The starting design was an 83-residue minibinder, built from a β-sheet and a helix, directed against a DUF2442 domain-containing protein from Eubacteriales.

Target sequence: MYIIDDVAYAEDSRPALRVCGVRPLPNHRLWVRFNDGNAKEVDFTPILNDPAFIPLQDEKVFSRAYLDFNTVVWDDGKIDISPDWLYKNGVTVDSVMPA

Starting binder sequence: SLASRGTFTVTVDGKTYEYEYRIFSDGDTYYALARAKGEPPQRRLLVLFDAPNGTANVKLDKDEPDKKELAKKLIEKVKEVLQ

Predicted structure:
Amino acid sequence: MYIIDDVAYAEDSRPALRVCGVRPLPNHRLWVRFNDGNAKEVDFTPILNDPAFIPLQDEKVFSRAYLDFNTVVWDDGKIDISPDWLYKNGVTVDSVMPA
Amino acid sequence: SLASRGTFTVTVDGKTYEYEYRIFSDGDTYYALARAKGEPPQRRLLVLFDAPNGTANVKLDKDEPDKKELAKKLIEKVKEVLQ
Repeated sequence: MYIIDDVAYAEDSRPALRVCGVRPLPNHRLWVRFNDGNAKEVDFTPILNDPAFIPLQDEKVFSRAYLDFNTVVWDDGKIDISPDWLYKNGVTVDSVMPA
Repeated sequence: SLASRGTFTVTVDGKTYEYEYRIFSDGDTYYALARAKGEPPQRRLLVLFDAPNGTANVKLDKDEPDKKELAKKLIEKVKEVLQ
């Protein structure tokens, strides 16, 4: 750990968690694949009323999820969600991408 | 939400490297990323910054010539967002 300009830095040699694949599913769900080989389905219904995510209530907006710097984003980057949140809140599923 | 994006440079042993960066905000936590321009995505720096506590967790997918300077410059970009 080191300190620069009143910020404490801790180094973590583990690979950074990255989303390597994303596919929108019906009913405000995403299938996501991570760089550790795991895949998860994530239900967004619990957070759709949070101010940051209200535009995702529109399925057309939700279905246009894409990756920017291995981060899931919508709406030209105005809406994002971290790989860590997806990993924590998703349910582990078969690593085969849904048809 | 995407709070900032752009580029910055780091000079190591007389050689200048240009990095692309993104700053994503999730309340009081910042998810800051940088990668060298033209590099594959797996060669990037990630910093998770907890603004209330002033702490940064620095992760690298691969070794960088000067990861402390990279992390510092990336956090400088986060601080610009906080201003």

All structures and binding outcomes described here were computed, not measured.

The binder's fifth strand paired with a target strand, its Gly54, Ala56 and Val58 making backbone hydrogen bonds to the target's Ala8, Ala10 and Asp12. The binder's helix lay alongside, covering the target's Tyr2, Ile4, Tyr9 and Glu11. Its sheet faced a second target patch around Asp68, Phe69 and Pro83, and its N-terminus reached the target's Gly77 and Asp80. Each trial swapped binder residues in the incumbent, the best design so far, and was judged against it.

## Trial 1: R44N

Arg44, on the binder's fourth strand, hydrogen-bonded to the target's Leu17 backbone and lay against its Arg18, despite their like charges. With asparagine here, the design ranked lower. No reliable bound arrangement emerged, and the shorter side chain may have lacked the reach to replace arginine's contacts.

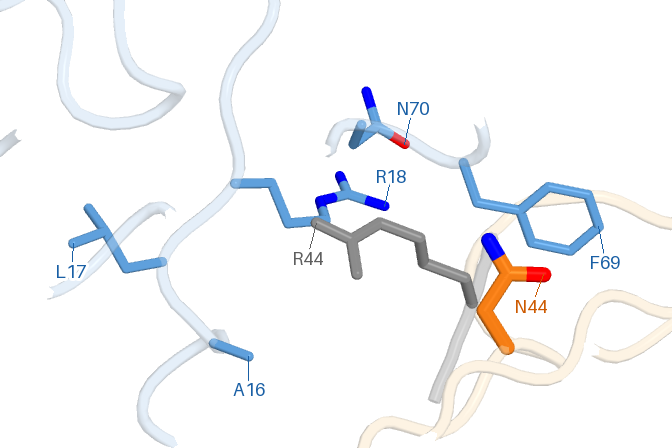
R44N near target Leu17 and Arg18, with the old side chain gray, the new one orange and target residues blue. Dashes in these pictures mark polar contacts in a single prediction; only those that persist from model to model count as bonds in the text.

## Trial 2: R43D

The neighboring binder residue, Arg43, had no consistent contact with the target. The predicted effect of R43D was positive, and the variant became the incumbent. Asp43 made no consistent contact either, although the binder's Arg22 now packed against target Asp68. The contacts do not explain the gain, which may have been indirect.

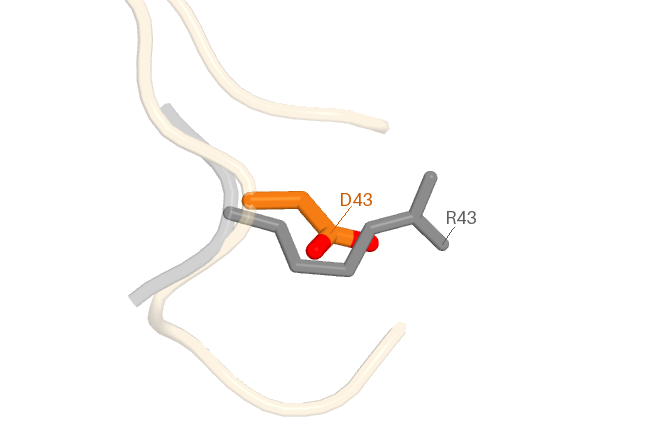
R43D, with no target residue close enough to be drawn.

## Trial 3: G54I+A71V+K72V

The binder's Gly54 made a backbone hydrogen bond to target Ala8, while Ala71 and Lys72, on the helix, rested on target Tyr9 and Ile4. Predicted affinity fell sharply, and the complex could not be modelled with confidence. All three replacements branch at the β-carbon, which can crowd a snug interface and is often unfavorable in a helix, but their separate effects are unknown.

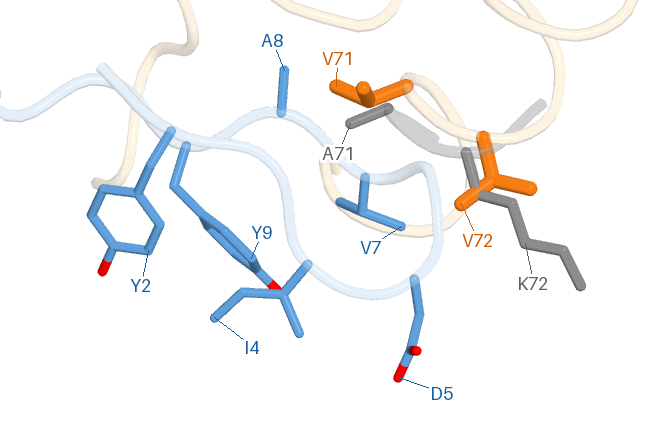
A71V and K72V beside target Ile4 and Tyr9.

## Trial 4: K68R

Lys68, on the binder's helix, lay against the ring of target Tyr2. The swap to arginine was expected to hurt binding, and it left the binder's placement uncertain. Because the charge was preserved, the shape of the side chain may have mattered more.

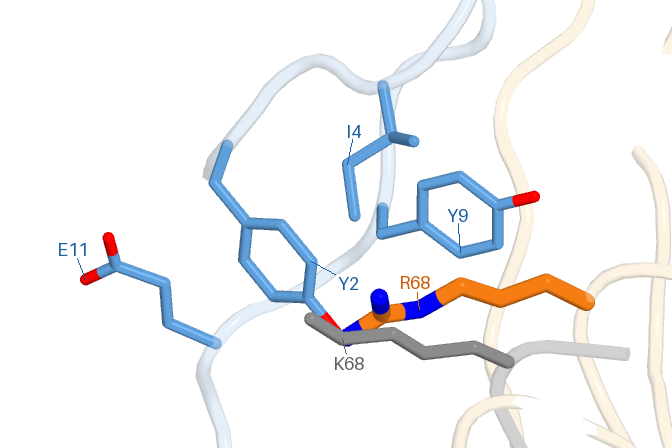
K68R near target Tyr2, Ile4, Tyr9 and Glu11.

## Trial 5: K67Y

Lys67, also on the helix, packed against target Glu11 and formed a salt bridge with it. The tyrosine variant ranked lower. Tyr67 still touched Glu11 and hydrogen-bonded to it, and the binder's Tyr31 gained contacts with target Thr71 and Asp80, but its Ala71 left target Tyr9. Trading a charge pair for a neutral hydrogen bond, together with looser helix packing, could account for the decline.

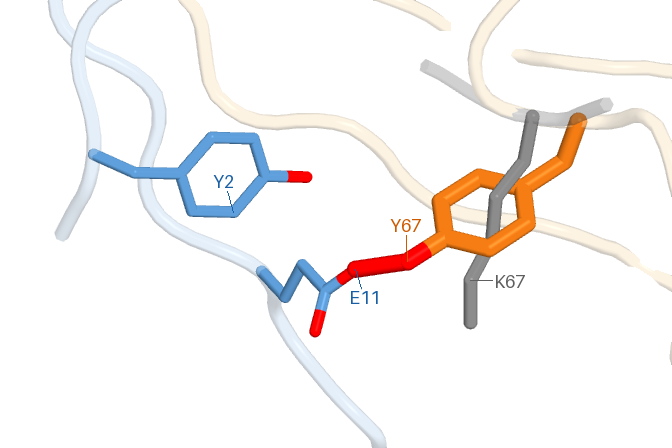
K67Y beside target Glu11 and Tyr2.

## Trial 6: R22K

From the binder's second strand, Arg22 packed against target Asp68 and Phe69 and formed a salt bridge with the aspartate. The predicted effect of lysine was strongly negative, with no dependable model of the complex. Positive charge alone was evidently insufficient. Arginine's flat guanidinium group can lie against an aromatic ring while donating several hydrogen bonds, a combination lysine imitates poorly.

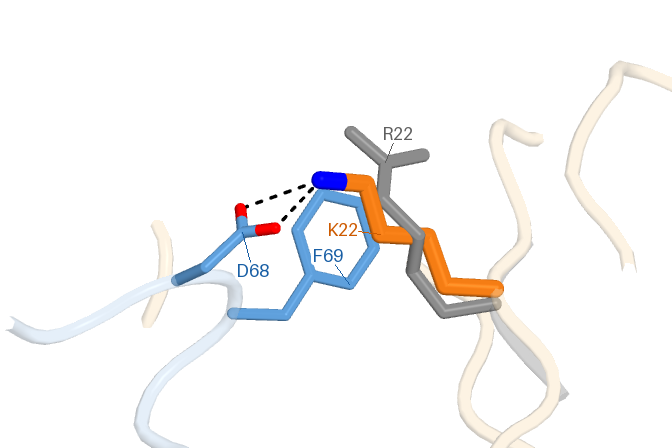
R22K beside target Asp68 and Phe69.

## Trial 7: K68P

This swap put proline in place of the binder's Lys68, which still rested on target Tyr2. Predicted affinity fell, and no clear binding mode was found. Proline lacks both lysine's reach and the backbone NH used in helical hydrogen bonding, so it may have sacrificed the contact and distorted the helix.

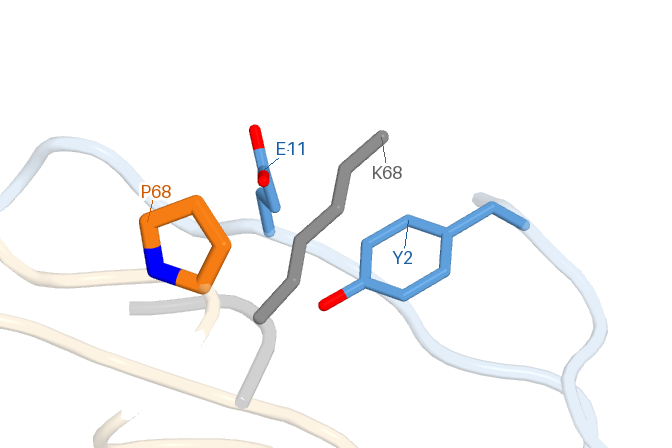
K68P near target Tyr2 and Glu11.

## Trial 8: R22I+Q42M+D61S

The binder's Arg22 engaged target Asp68 and Phe69, and its Gln42 grazed target Arg18 and Asn70. Its loop residue Asp61 hydrogen-bonded to the target's Ala16 backbone and paired with Arg18. Together the swaps ranked far lower and gave no trustworthy complex. The removal of Arg22 is a plausible cause, given trial 6, but the other two swaps may have contributed.

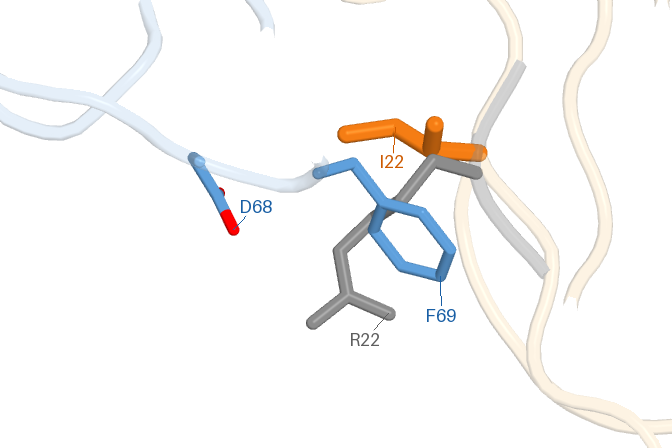
R22I beside target Asp68 and Phe69.

## Trial 9: R44E

In the incumbent, the binder's Arg44 still lay against target Arg18 and now hydrogen-bonded to the target's Phe69 backbone. Reversing its charge was expected to hurt, and the bound position was again unresolved. Glutamate might have complemented Arg18, but it cannot donate a hydrogen bond to a backbone carbonyl. As with asparagine, losing arginine's reach may have outweighed any relief of repulsion.

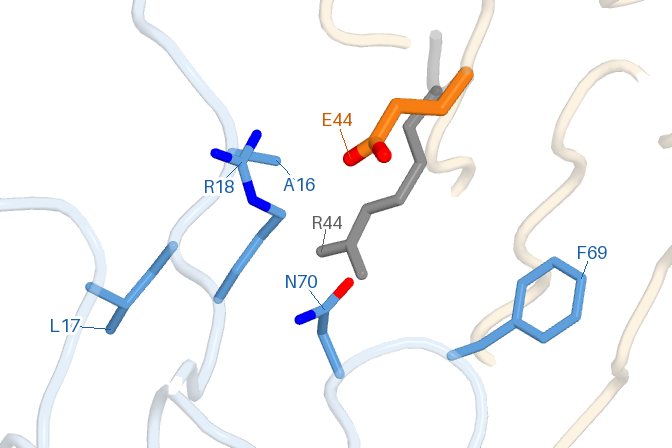
R44E laid onto the earlier design's pose, near target Arg18 and Phe69.

## Trial 10: Y31E

Tyr31, on the binder's third strand, was by now packed against target Ser82. With glutamate, predicted affinity rose, and the swap was carried forward. Glu31 only brushed target Thr71 and Pro83. Meanwhile the binder's Arg44 lost its contacts with target Arg18 and Phe69, and its Lys67 lost the salt bridge to Glu11. A smaller polar residue may have let the sheet settle differently, but these contacts offer no clear explanation.

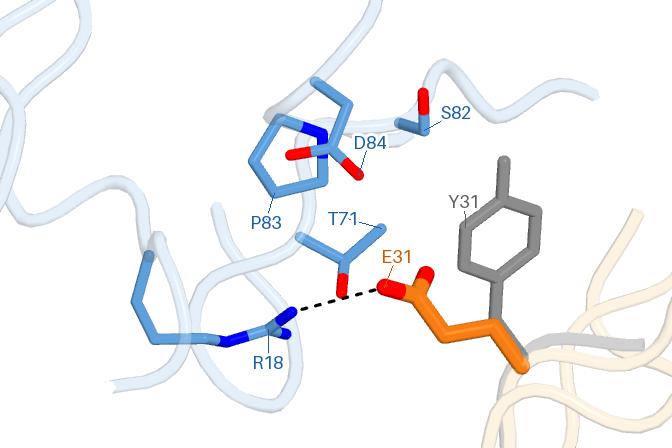
Y31E near target Thr71, Ser82, Pro83 and Asp84.

## Trial 11: K68R

Arginine was tried again at binder position 68, where lysine still touched target Tyr2, now with Glu31 present. The predicted effect was negative. Arg68 lay against target Ile4 and Tyr9 instead. The binder's Val58 took up a backbone bond to target Ala8 as Gly54 lost its own, and its Phe49 and Ala56 came away from target Val7 and Tyr9. This suggests that the paired strands had slipped out of their original register.

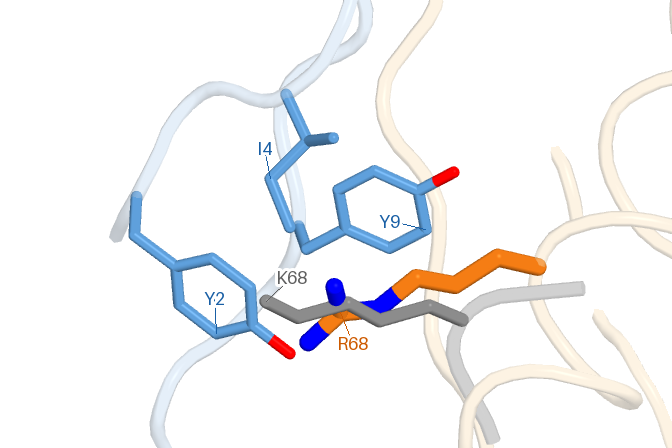
K68R near target Tyr2, Ile4 and Tyr9.

## Trial 12: G54F

The binder's Gly54 held target Ala8 through the backbone alone. Phenylalanine left predicted affinity about the same, so the incumbent stayed. Phe54 preserved the hydrogen bond and added packing against target Asp6 and Val7. There was apparently room for a large side chain, although the extra contact brought no predicted benefit.

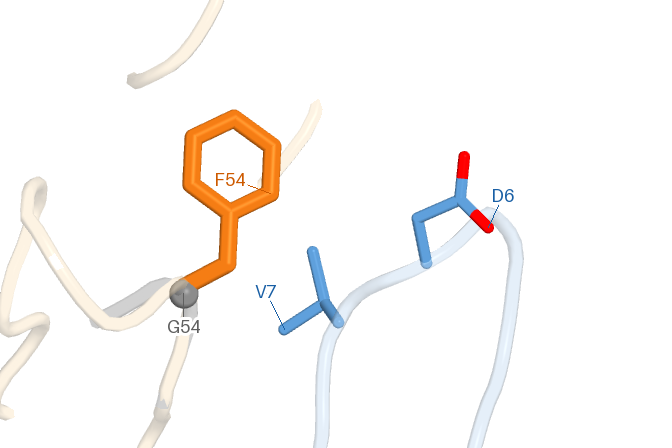
G54F beside target Asp6 and Val7.

## Trial 13: L2S+N57L+L82I

The binder's Leu2 touched target Gly77 and shared a backbone hydrogen bond with it. Asn57, on the pairing strand, skimmed target Ala10 and Asp12, and Leu82, on the helix, had no lasting target contact. This combination ranked far higher and became the incumbent.

Ser2 hydrogen-bonded to target Asp80 through both backbone and side chain, Leu57 packed against Ala10 and Asp12, and Ile82 remained off the interface. The binder's Ser1 moved from target Lys78 to Phe53, and its Arg5 bonded to the Gly77 backbone, while its Arg22 gave up the salt bridge to Asp68. A better anchored N-terminus and fuller packing along the strand may both have helped, but no swap was tested alone.

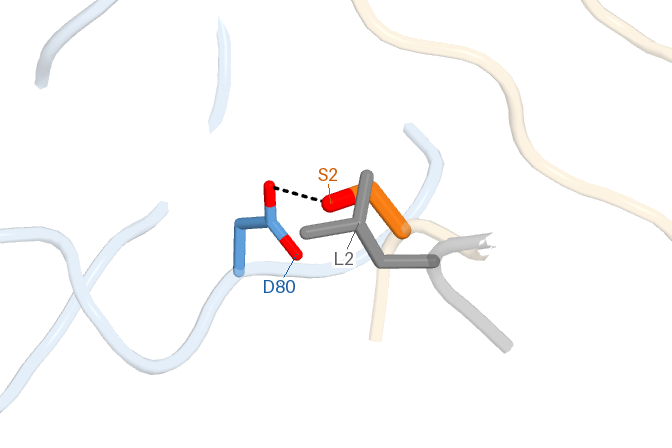
L2S beside target Asp80, with the old binder laid onto the new pose.

## Trial 14: R44T+K59R+D63Y

The binder's Arg44 no longer had a consistent target contact, nor did its loop residue Asp63. Lys59 packed against target Asp12 and Ala16, forming a salt bridge with the former close to the positive Arg14. The three swaps were expected to hurt. Thr44 touched target Asn70, Tyr63 found no partner, and Arg59 kept lysine's contacts while also pressing on Arg14. The binder's Leu33 lost target Pro83. That loss or the crowding of like charges might be responsible, though neither was isolated.

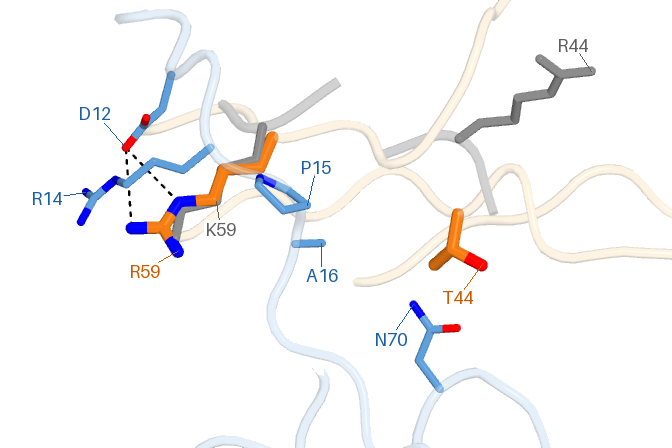
K59R and R44T near target Asp12, Arg14, Ala16 and Asn70.

## Trial 15: K68H

Histidine replaced the binder's Lys68, removing the long side chain that lay on target Tyr2. Predicted affinity fell steeply. His68 packed against target Ile4 and Tyr9 and hydrogen-bonded to the latter, while the binder's Leu57 gained contacts with target Met1, Ala8 and Tyr9. As in trial 11, the binder's Phe49, Gly54 and Ala56 lost their holds on target Val7, Ala8 and Tyr9. The new contacts probably reflected a displaced strand pairing.

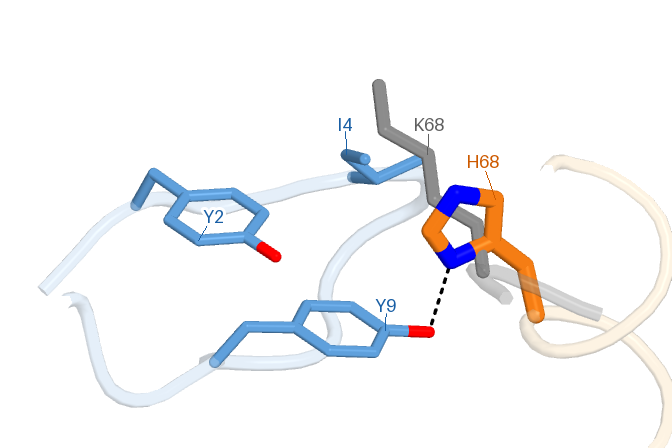
K68H near target Tyr2, Ile4 and Tyr9.

## Trial 16: V47E

Val47, on the binder's fourth strand, made no regular contact with the target. The glutamate variant ranked far lower and could not be placed reliably. Lost contacts do not explain this. Valine favors β-strands, and a charged replacement may have disturbed the binder's own fold.

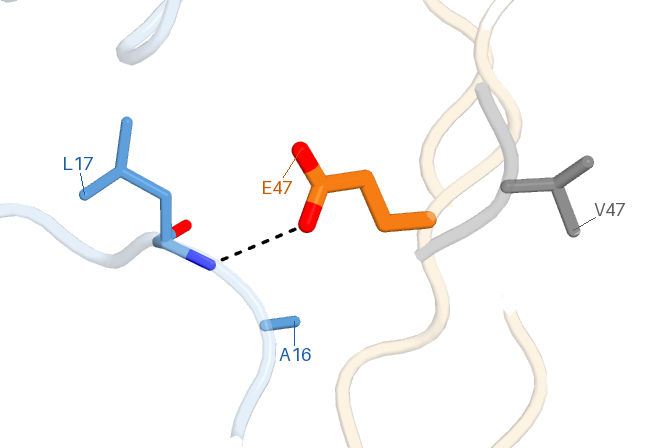
V47E near target Ala16 and Leu17.

## Trial 17: A56P+D61E+K68H

The binder's Ala56 made backbone hydrogen bonds to target Ala8 and Ala10 and packed against Tyr9. Its Asp61 had by now lost regular contact with the target, and its Lys68 touched target Tyr2. The predicted effect of the three swaps was negative. Pro56, lacking a backbone NH, only grazed Ala8. Glu61 formed a salt bridge with target Arg18, and His68 again moved to Ile4 and Tyr9. The binder's Leu46, Phe49 and Gly54 lost target Ala16, Val7 and Ala8. Disrupted strand pairing is a likely reason, but histidine alone had already produced a similar shift, so proline's share is uncertain.

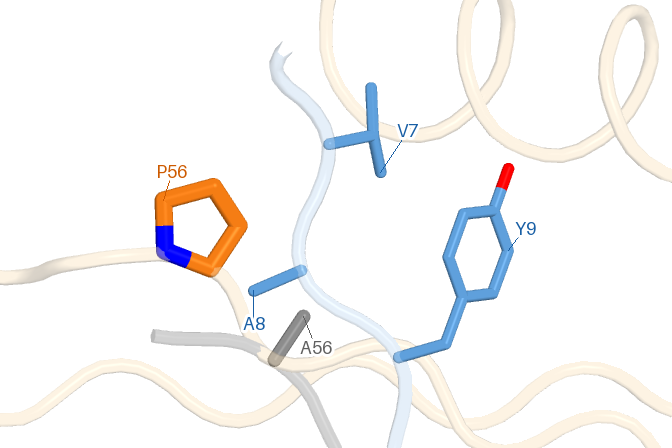
A56P beside target Val7, Ala8 and Tyr9.

## The resulting design

The best design came from trial 13 and carried L2S+Y31E+R43D+N57L+L82I. It ranked far higher than the starting design, and its interface was modelled with confidence.

Final binder sequence: SSASRGTFTVTVDGKTYEYEYRIFSDGDTYEALARAKGEPPQDRLLVLFDAPNGTALVKLDKDEPDKKELAKKLIEKVKEVIQ

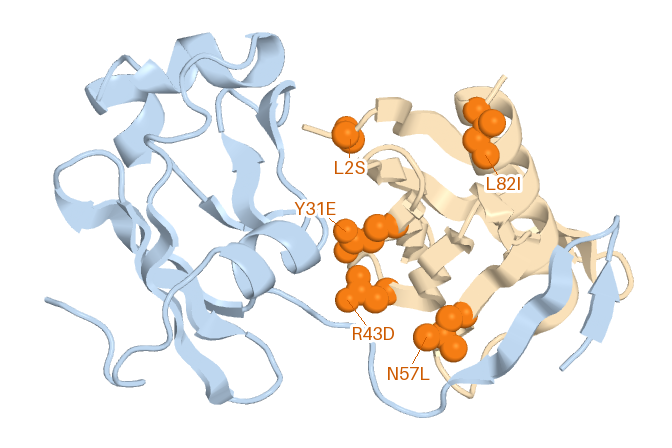
The whole final complex, with the target pale blue, the binder pale orange and side chains that differ from the start as orange spheres.

## What the target wants from a binder

The predictions favor a binder strand paired in register with target Ala8, Ala10 and Asp12, through the backbone of binder positions 54, 56 and 58. Position 54 accepted glycine or phenylalanine, and leucine at 57 added packing as part of the best combination. Around this strand, the binder's Leu46, Phe49, Ala71 and Ile75 supplied nonpolar contacts to target Ala16, Val7 and Tyr9. On the helix, lysine was preferred at 67, opposite target Glu11, and at 68, where it outranked arginine, proline and histidine against target Tyr2.

At the second patch, the predictions favor hydrogen-bond donors and arginines around the target's acidic residues. In the final model, the binder's Ser1, Ser2, Arg5 and Arg22 converged on target Asp80, and its Arg35 paired with Asp68. Its Arg22, Leu33 and Arg35 covered target Phe69, and its Phe24 lay across target residues 80 to 82. Acidic residues were favored at binder positions 31 and 43, which ultimately hydrogen-bonded to target Ser82 and Asn70, although neither bond was evident when the swap was made.

The predictions argue against replacing the binder's Arg22, Arg44 or Lys68, even conservatively in the case of 22 and 68, and against putting glutamate at 47. They also suggest avoiding proline in the pairing strand or helix, and any new contact that comes at the cost of the strand's register.